Student: What are the two sequences?

Tutor: The target is Plancto ver chp, a verruc plancto-restricted protein from Akkermansiaceae, possibly just one domain of it: MEFANCFEDGVELACRKDPRFKADAYDFLRKAMDVATERYACSRSNKHLSAEELYIGCCAHALEEYGPLAKLVLQSWGVRSSEDVGCLVYNLIEVGIFGKQKGDSQDEFAGLPSMEKILDEPYCPEEQDGCRAQG

The starting binder is a nanobody, numbered sequentially rather than by an antibody scheme: EVQLVESGGGLVQAGGSLRLFCAASGFTVSTADIAWLRQAPGKRREWVALIYTDGDTDYADSVKDRFTISRDNAKNTVSLQMNSLKPEDTAIYFCARKRGWLFLLWGQGTQVTVSS

Here is the predicted structure of the unmutated complex.
Amino acid sequence: MEFANCFEDGVELACRKDPRFKADAYDFLRKAMDVATERYACSRSNKHLSAEELYIGCCAHALEEYGPLAKLVLQSWGVRSSEDVGCLVYNLIEVGIFGKQKGDSQDEFAGLPSMEKILDEPYCPEEQDGCRAQG
Amino acid sequence: EVQLVESGGGLVQAGGSLRLFCAASGFTVSTADIAWLRQAPGKRREWVALIYTDGDTDYADSVKDRFTISRDNAKNTVSLQMNSLKPEDTAIYFCARKRGWLFLLWGQGTQVTVSS
Repeated sequence: MEFANCFEDGVELACRKDPRFKADAYDFLRKAMDVATERYACSRSNKHLSAEELYIGCCAHALEEYGPLAKLVLQSWGVRSSEDVGCLVYNLIEVGIFGKQKGDSQDEFAGLPSMEKILDEPYCPEEQDGCRAQG
Repeated sequence: EVQLVESGGGLVQAGGSLRLFCAASGFTVSTADIAWLRQAPGKRREWVALIYTDGDTDYADSVKDRFTISRDNAKNTVSLQMNSLKPEDTAIYFCARKRGWLFLLWGQGTQVTVSS
């Protein structure tokens, strides 16, 4: 496959080459990246997130979208770990939708905080958890 | 209408030089990261060089010290000077607009053929 001209075509190619991950995982990754860029990179000229920034952004976005079900939803798409997020990223690089910078490598997604711990730890029944902390 | 158009490709002997141009319309090149990528026959597309909005540059190891990416804001173009060309540099070369990890826009490409 020469290259993809749009995100949807790239996701189709990635899913064919690596059936571990559903298209939903790639759609999620793109949305999470956009949100993380606004949070972590809005004030800088280089919008390229580090592996850790992108990974933590994915976890935060999953919690925002799915709450206590975030882990199960990601697992249903094949995503169980930071290494799996790295696989999504590098699958998109392979089909030409993503591009890395100098010094990036897939192993930067190894050794990051446990996805399971991040997604399980902040279970809170109240919508205004920060407001309750004030009293 | 937002476009990137590559030019300057052609046939060159090994050891020779060639300069590629990427003309942007519909946006200002200094406001975007611009990359050169290439795709050889039967191979996947690979990035070659990148110029950031602040003017800093990055290169793939395979072309480092031989290729130079630069930007001409007055002409709204990015160029790729390719020196000491090898047959393995034979490929279709594309310029692309990049934001973070994501490539947003590609040109149609220009063929570079390096004969031995």

Every structure and effect here comes from a model's assessment of the interface, not from measurement.

Student: Where does the nanobody sit?

Tutor: Its CDR3 lies against target helix residues, including R30 and M33, and the target loops around H48 and F98. Binder W101 has an extensive footprint there, flanked by G100 and L102. From the framework, R44 forms a salt bridge with target E94, while R45 and W106 touch the target's N-terminus.

Student: What does G100Q do in CDR3?

Tutor: Computed binding goes up. Glycine offers only a backbone hydrogen bond to target H48. Glutamine rests against target M33, T37, H48 and L49 and hydrogen-bonds to the L49 backbone, so it probably fills vacant space while supplying a polar partner. Binder R45 also gains a hydrogen bond to target N5. This becomes the working design.

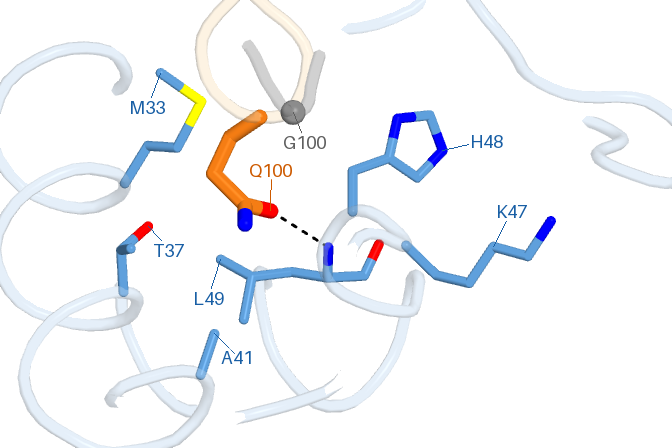
G100Q near target M33, T37, H48 and L49, with the old side chain gray, the new one orange and target residues blue. In every panel, a dashed line is a polar contact in that particular model; a bond that most other predictions lack is treated as absent in the text.

Student: And L102E, further along the loop?

Tutor: Predicted binding is reduced. Leucine touches target F7, R30, M33 and F98. Glutamate forms a salt bridge with R30 but loses M33, and binder K98 loses its hydrogen bond to target H48. The ion pair apparently cannot pay for putting a charge in a largely oily patch. Leucine stays.

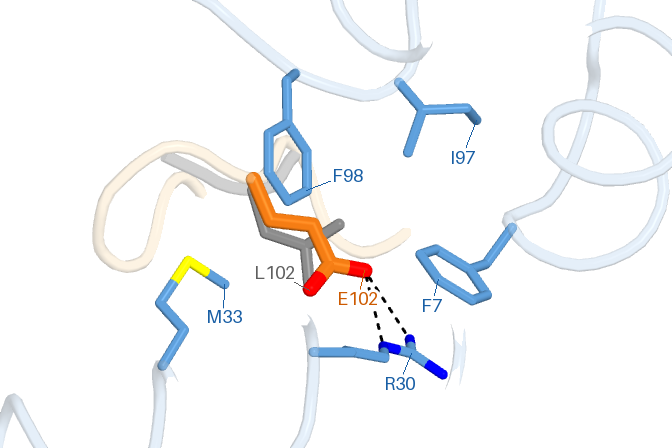
L102E beside target F7, R30, M33, I97 and F98.

Student: What about D58R in CDR2?

Tutor: It underperforms in silico. The aspartate has no consistent target contact in this design, while arginine brings a positive charge close to target K47. Repulsion is a plausible cause, and D58 remains.

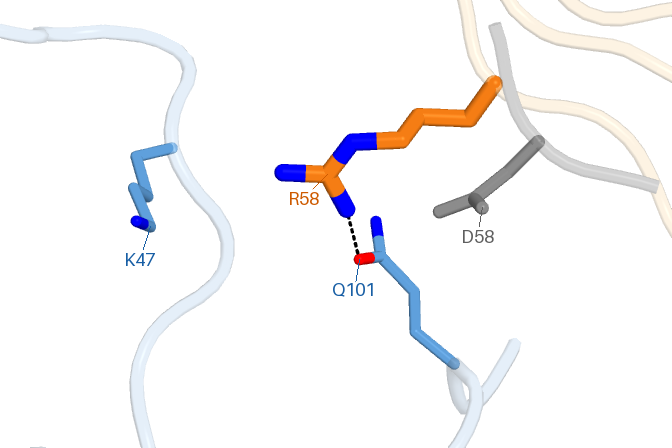
D58R with target K47 and Q101.

Student: How does K98I fare in CDR3?

Tutor: It is much less likely to bind, by the model. Lysine hydrogen-bonds to target H48 and lies against target G99. Isoleucine is shorter, branched and unable to make that side-chain bond. The model cannot place this variant reliably, so the explanation rests on the old contacts. K98 stays.

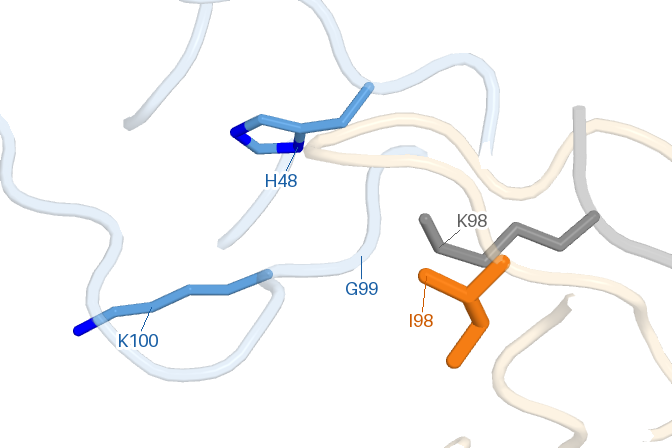
K98I near target H48, G99 and K100.

Student: What happens with Q100Y?

Tutor: Computed binding goes down sharply, and no trustworthy binding arrangement emerges. The rigid ring may be too bulky for the space glutamine occupies between target M33, T37 and L49, or unable to reproduce its backbone hydrogen bond. The working design keeps glutamine.

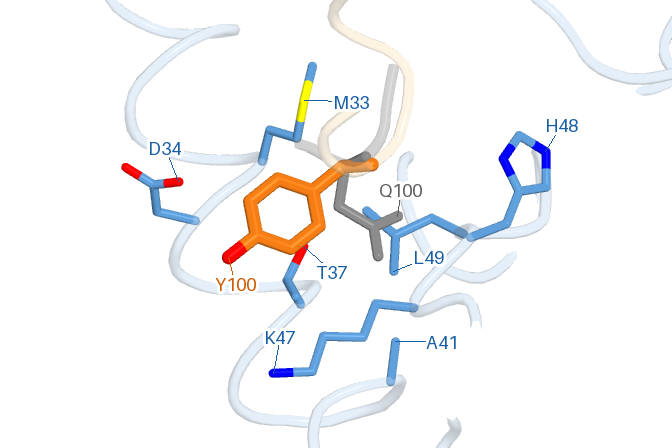
Q100Y among target M33, D34, T37, H48 and L49.

Student: And D33H, over in CDR1?

Tutor: That is predicted to be neutral. Aspartate only grazes target N46, and histidine brushes target S45 and N46. Neither engages much, which may be why removing the charge matters little. The change is not carried forward.

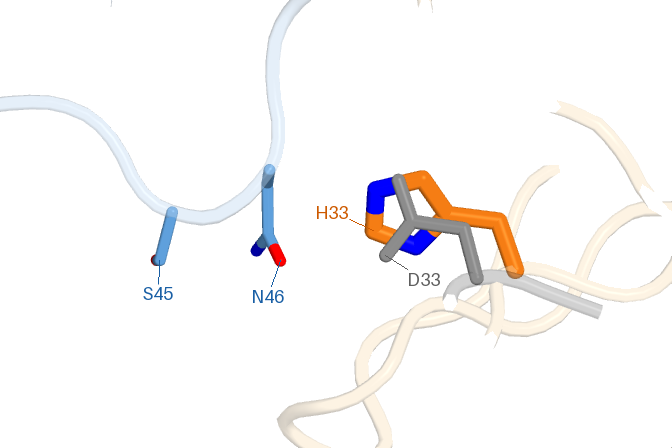
D33H with target S45 and N46.

Student: What does W101R do in the middle of CDR3?

Tutor: Predicted binding is greatly reduced. Tryptophan nestles among target M33, H48, L54, V89, I93, F98, K100 and D104, with hydrogen bonds to the backbones of target L49 and G99. The arginine variant has no dependable placement. A flexible, charged chain is presumably a poor substitute for a broad ring in this mostly hydrophobic pocket, so W101 stays.

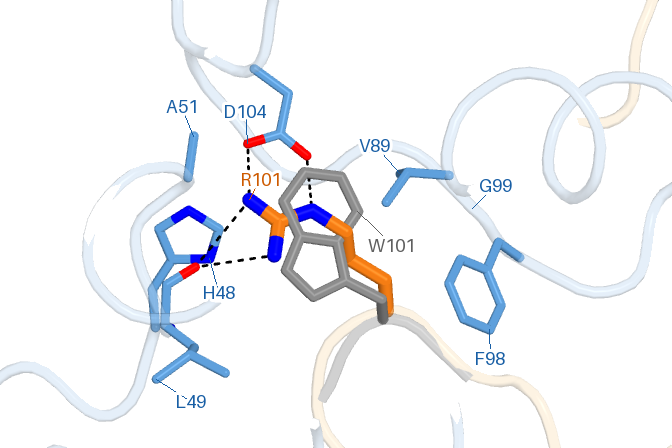
W101R among target H48, L49, V89, F98, G99 and D104.

Student: What about adding a hydroxyl with F103Y?

Tutor: It outperforms the working design in silico by a wide margin and replaces it. Both residues make a backbone-to-backbone hydrogen bond with target I97 and lie against target F98 and G99. With the same partners before and after, the contacts do not explain the gain.

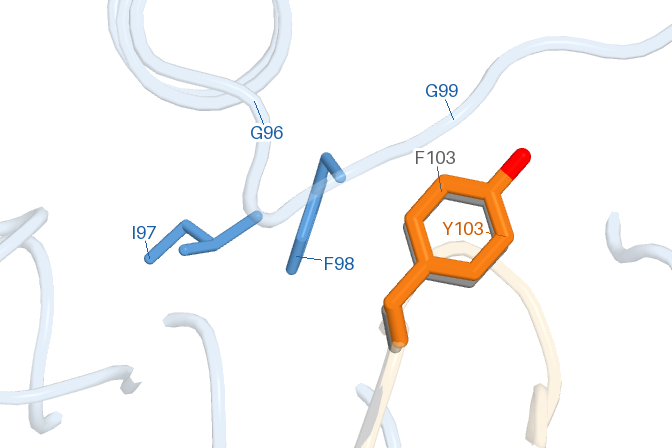
F103Y alongside target G96, I97, F98 and G99.

Student: How does L102E behave with Y103 in place?

Tutor: Here it is predicted to be strongly deleterious. Glutamate again pairs with target R30 and keeps target F98, but gives up leucine's contact with target M33. Binder Q100 gains a hydrogen bond to target T37, while binder Y52 loses touch with target K47. In both backgrounds, hydrophobic packing seems worth more than the salt bridge, and leucine is retained.

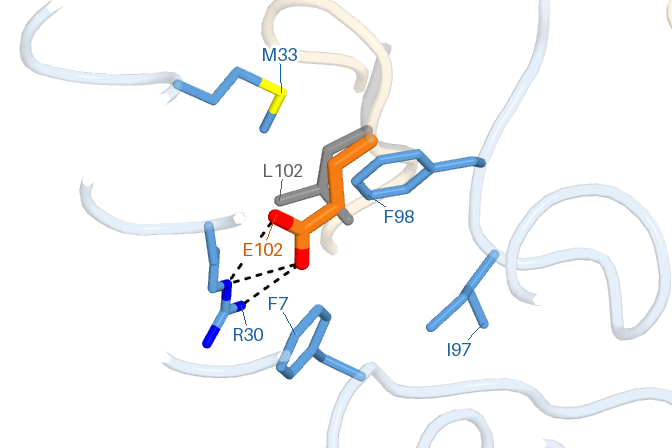
L102E near target F7, R30, M33, I97 and F98.

Student: And L50S in CDR2?

Tutor: Predicted binding is improved, and serine joins the working design. Neither residue holds a lasting contact with the target, but the neighbors shift. Binder Y52, D54 and Q100 lose contacts with target K47. Meanwhile binder Y52 settles against target N46, binder D56 hydrogen-bonds to that same asparagine, and binder D58 meets target K102. The effect looks indirect, perhaps because a smaller side chain lets CDR2 sit differently.

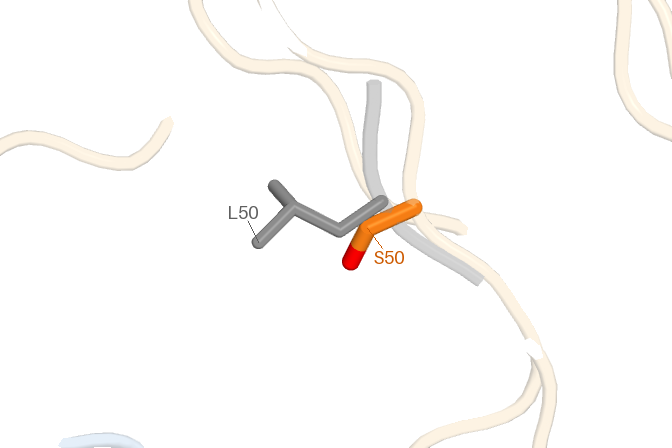
L50S, with no target residue close enough to be drawn.

Student: What does the aromatic change L102F do?

Tutor: Computed binding goes down steeply, and the model finds no convincing complex. Leucine here fits against target R30, M33, I97 and F98. Phenylalanine is hydrophobic too, but larger and flatter. Taken with glutamate, this suggests that the spot selects for shape as well as oiliness. L102 remains.

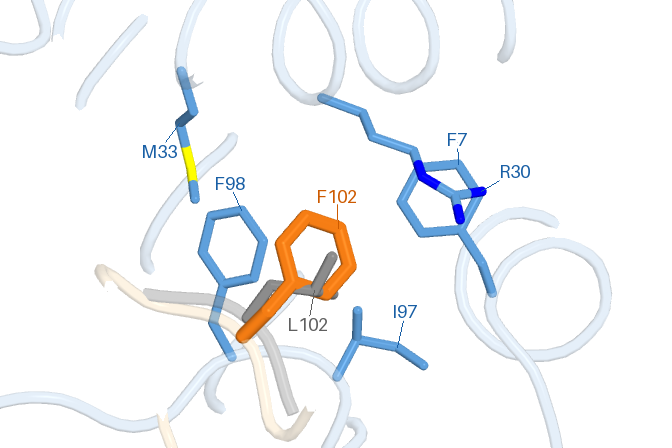
L102F beside target F7, R30, M33, I97 and F98.

Student: How about Y52T in CDR2?

Tutor: The design is less likely to bind, by the model. Tyrosine leans on target N46, which the shorter threonine seems unable to reach. Hydrogen bonds from binder D56 to target N46 and from binder K98 to target H48 also disappear, although binder Q100 gains bonds to target T37 and the K47 backbone. The ring may steady this edge of the interface, and it stays.

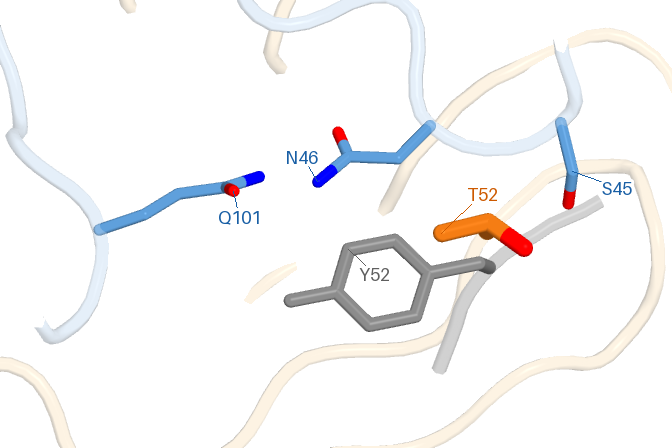
Y52T near target S45, N46 and Q101.

Student: What if Q100G restores the original residue?

Tutor: That design badly underperforms in silico. Glutamine's packing and its hydrogen bond to the target L49 backbone give way to glancing contact with target K47 and H48. Binder D56 also loses its bond to target N46, and binder D58 and Y59 lose theirs to target K102. Glutamine is kept, apparently filling a space that glycine leaves empty and tyrosine fits poorly.

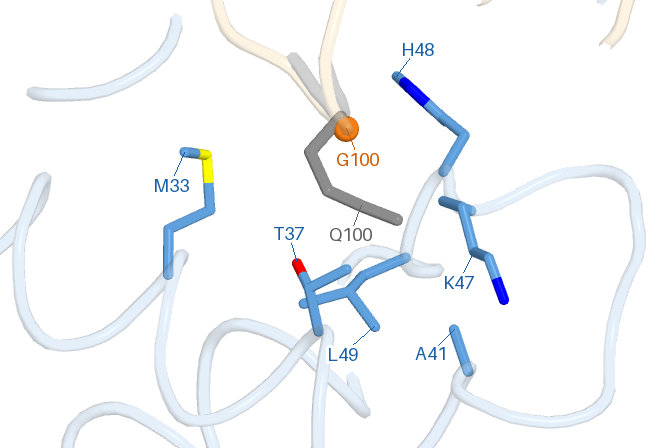
Q100G among target M33, T37, K47, H48 and L49.

Student: And K98Q, which keeps the position polar?

Tutor: The change is predicted to be highly deleterious. Lysine hydrogen-bonds to target H48 and the target G99 backbone, whereas glutamine only skims target G99 and Q101. Several CDR2 contacts with target N46 and K102 vanish too. Since isoleucine also fares poorly, lysine's reach, its charged tip or both probably matter. It stays.

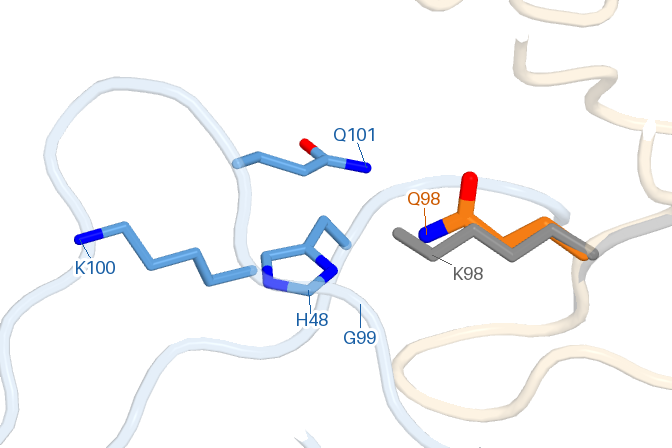
K98Q with target H48, G99, K100 and Q101.

Student: What does D58Y do?

Tutor: Predicted binding is sharply reduced. In this working design, the aspartate forms a salt bridge with target K102. Tyrosine loses it and hardly reaches target K47. Binder W47 and Y59 also let go of target K102, and binder K98 loses its bond to target H48. As with arginine, the result suggests that an acidic residue suits these nearby lysines. D58 is retained.

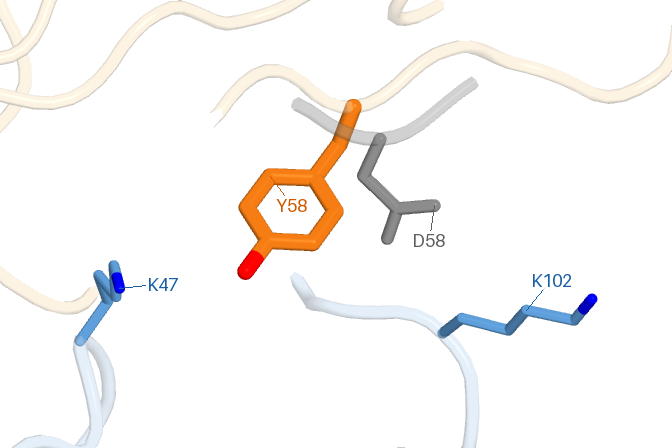
D58Y with target K47 and K102.

Student: Which design comes out best overall?

Tutor: The one carrying G100Q, F103Y and L50S, which has a confidently modelled interface and far better predicted binding than the start: EVQLVESGGGLVQAGGSLRLFCAASGFTVSTADIAWLRQAPGKRREWVASIYTDGDTDYADSVKDRFTISRDNAKNTVSLQMNSLKPEDTAIYFCARKRQWLYLLWGQGTQVTVSS

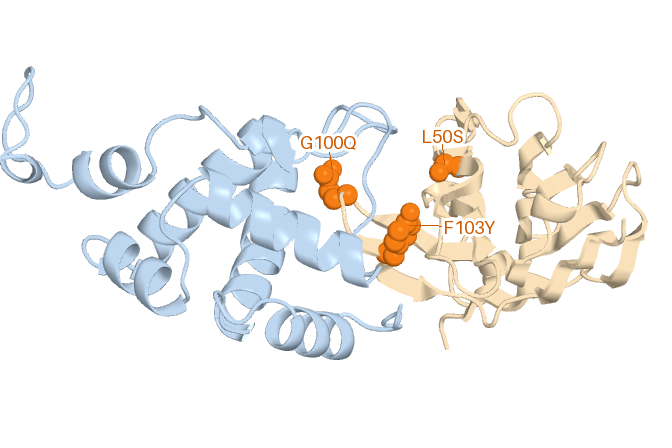
The whole final complex, with the target pale blue, the binder pale orange and side chains that differ from the start as orange spheres.

Student: So what does this target want from a binder?

Tutor: The predictions favor a closely fitted CDR3 with tryptophan at 101, in the pocket lined by target M33, L54, V89, I93 and F98. Around it, they favor lysine at 98 to reach target H48 and G99, glutamine at 100 to pack and bond to the target L49 backbone, leucine at 102 against target M33 and F98, and tyrosine at 103 along target I97 to G99.

In CDR2, they favor a small serine at 50, tyrosine at 52 against target N46, and aspartate at 58 facing target K102. Binder position 33 seems indifferent between aspartate and histidine.

They argue against arginine at 101, glutamate at 102, aromatic bulk at 100 or 102, glycine at 100, shorter uncharged residues at 98, trimming the ring at 52, and giving up the negative charge at 58.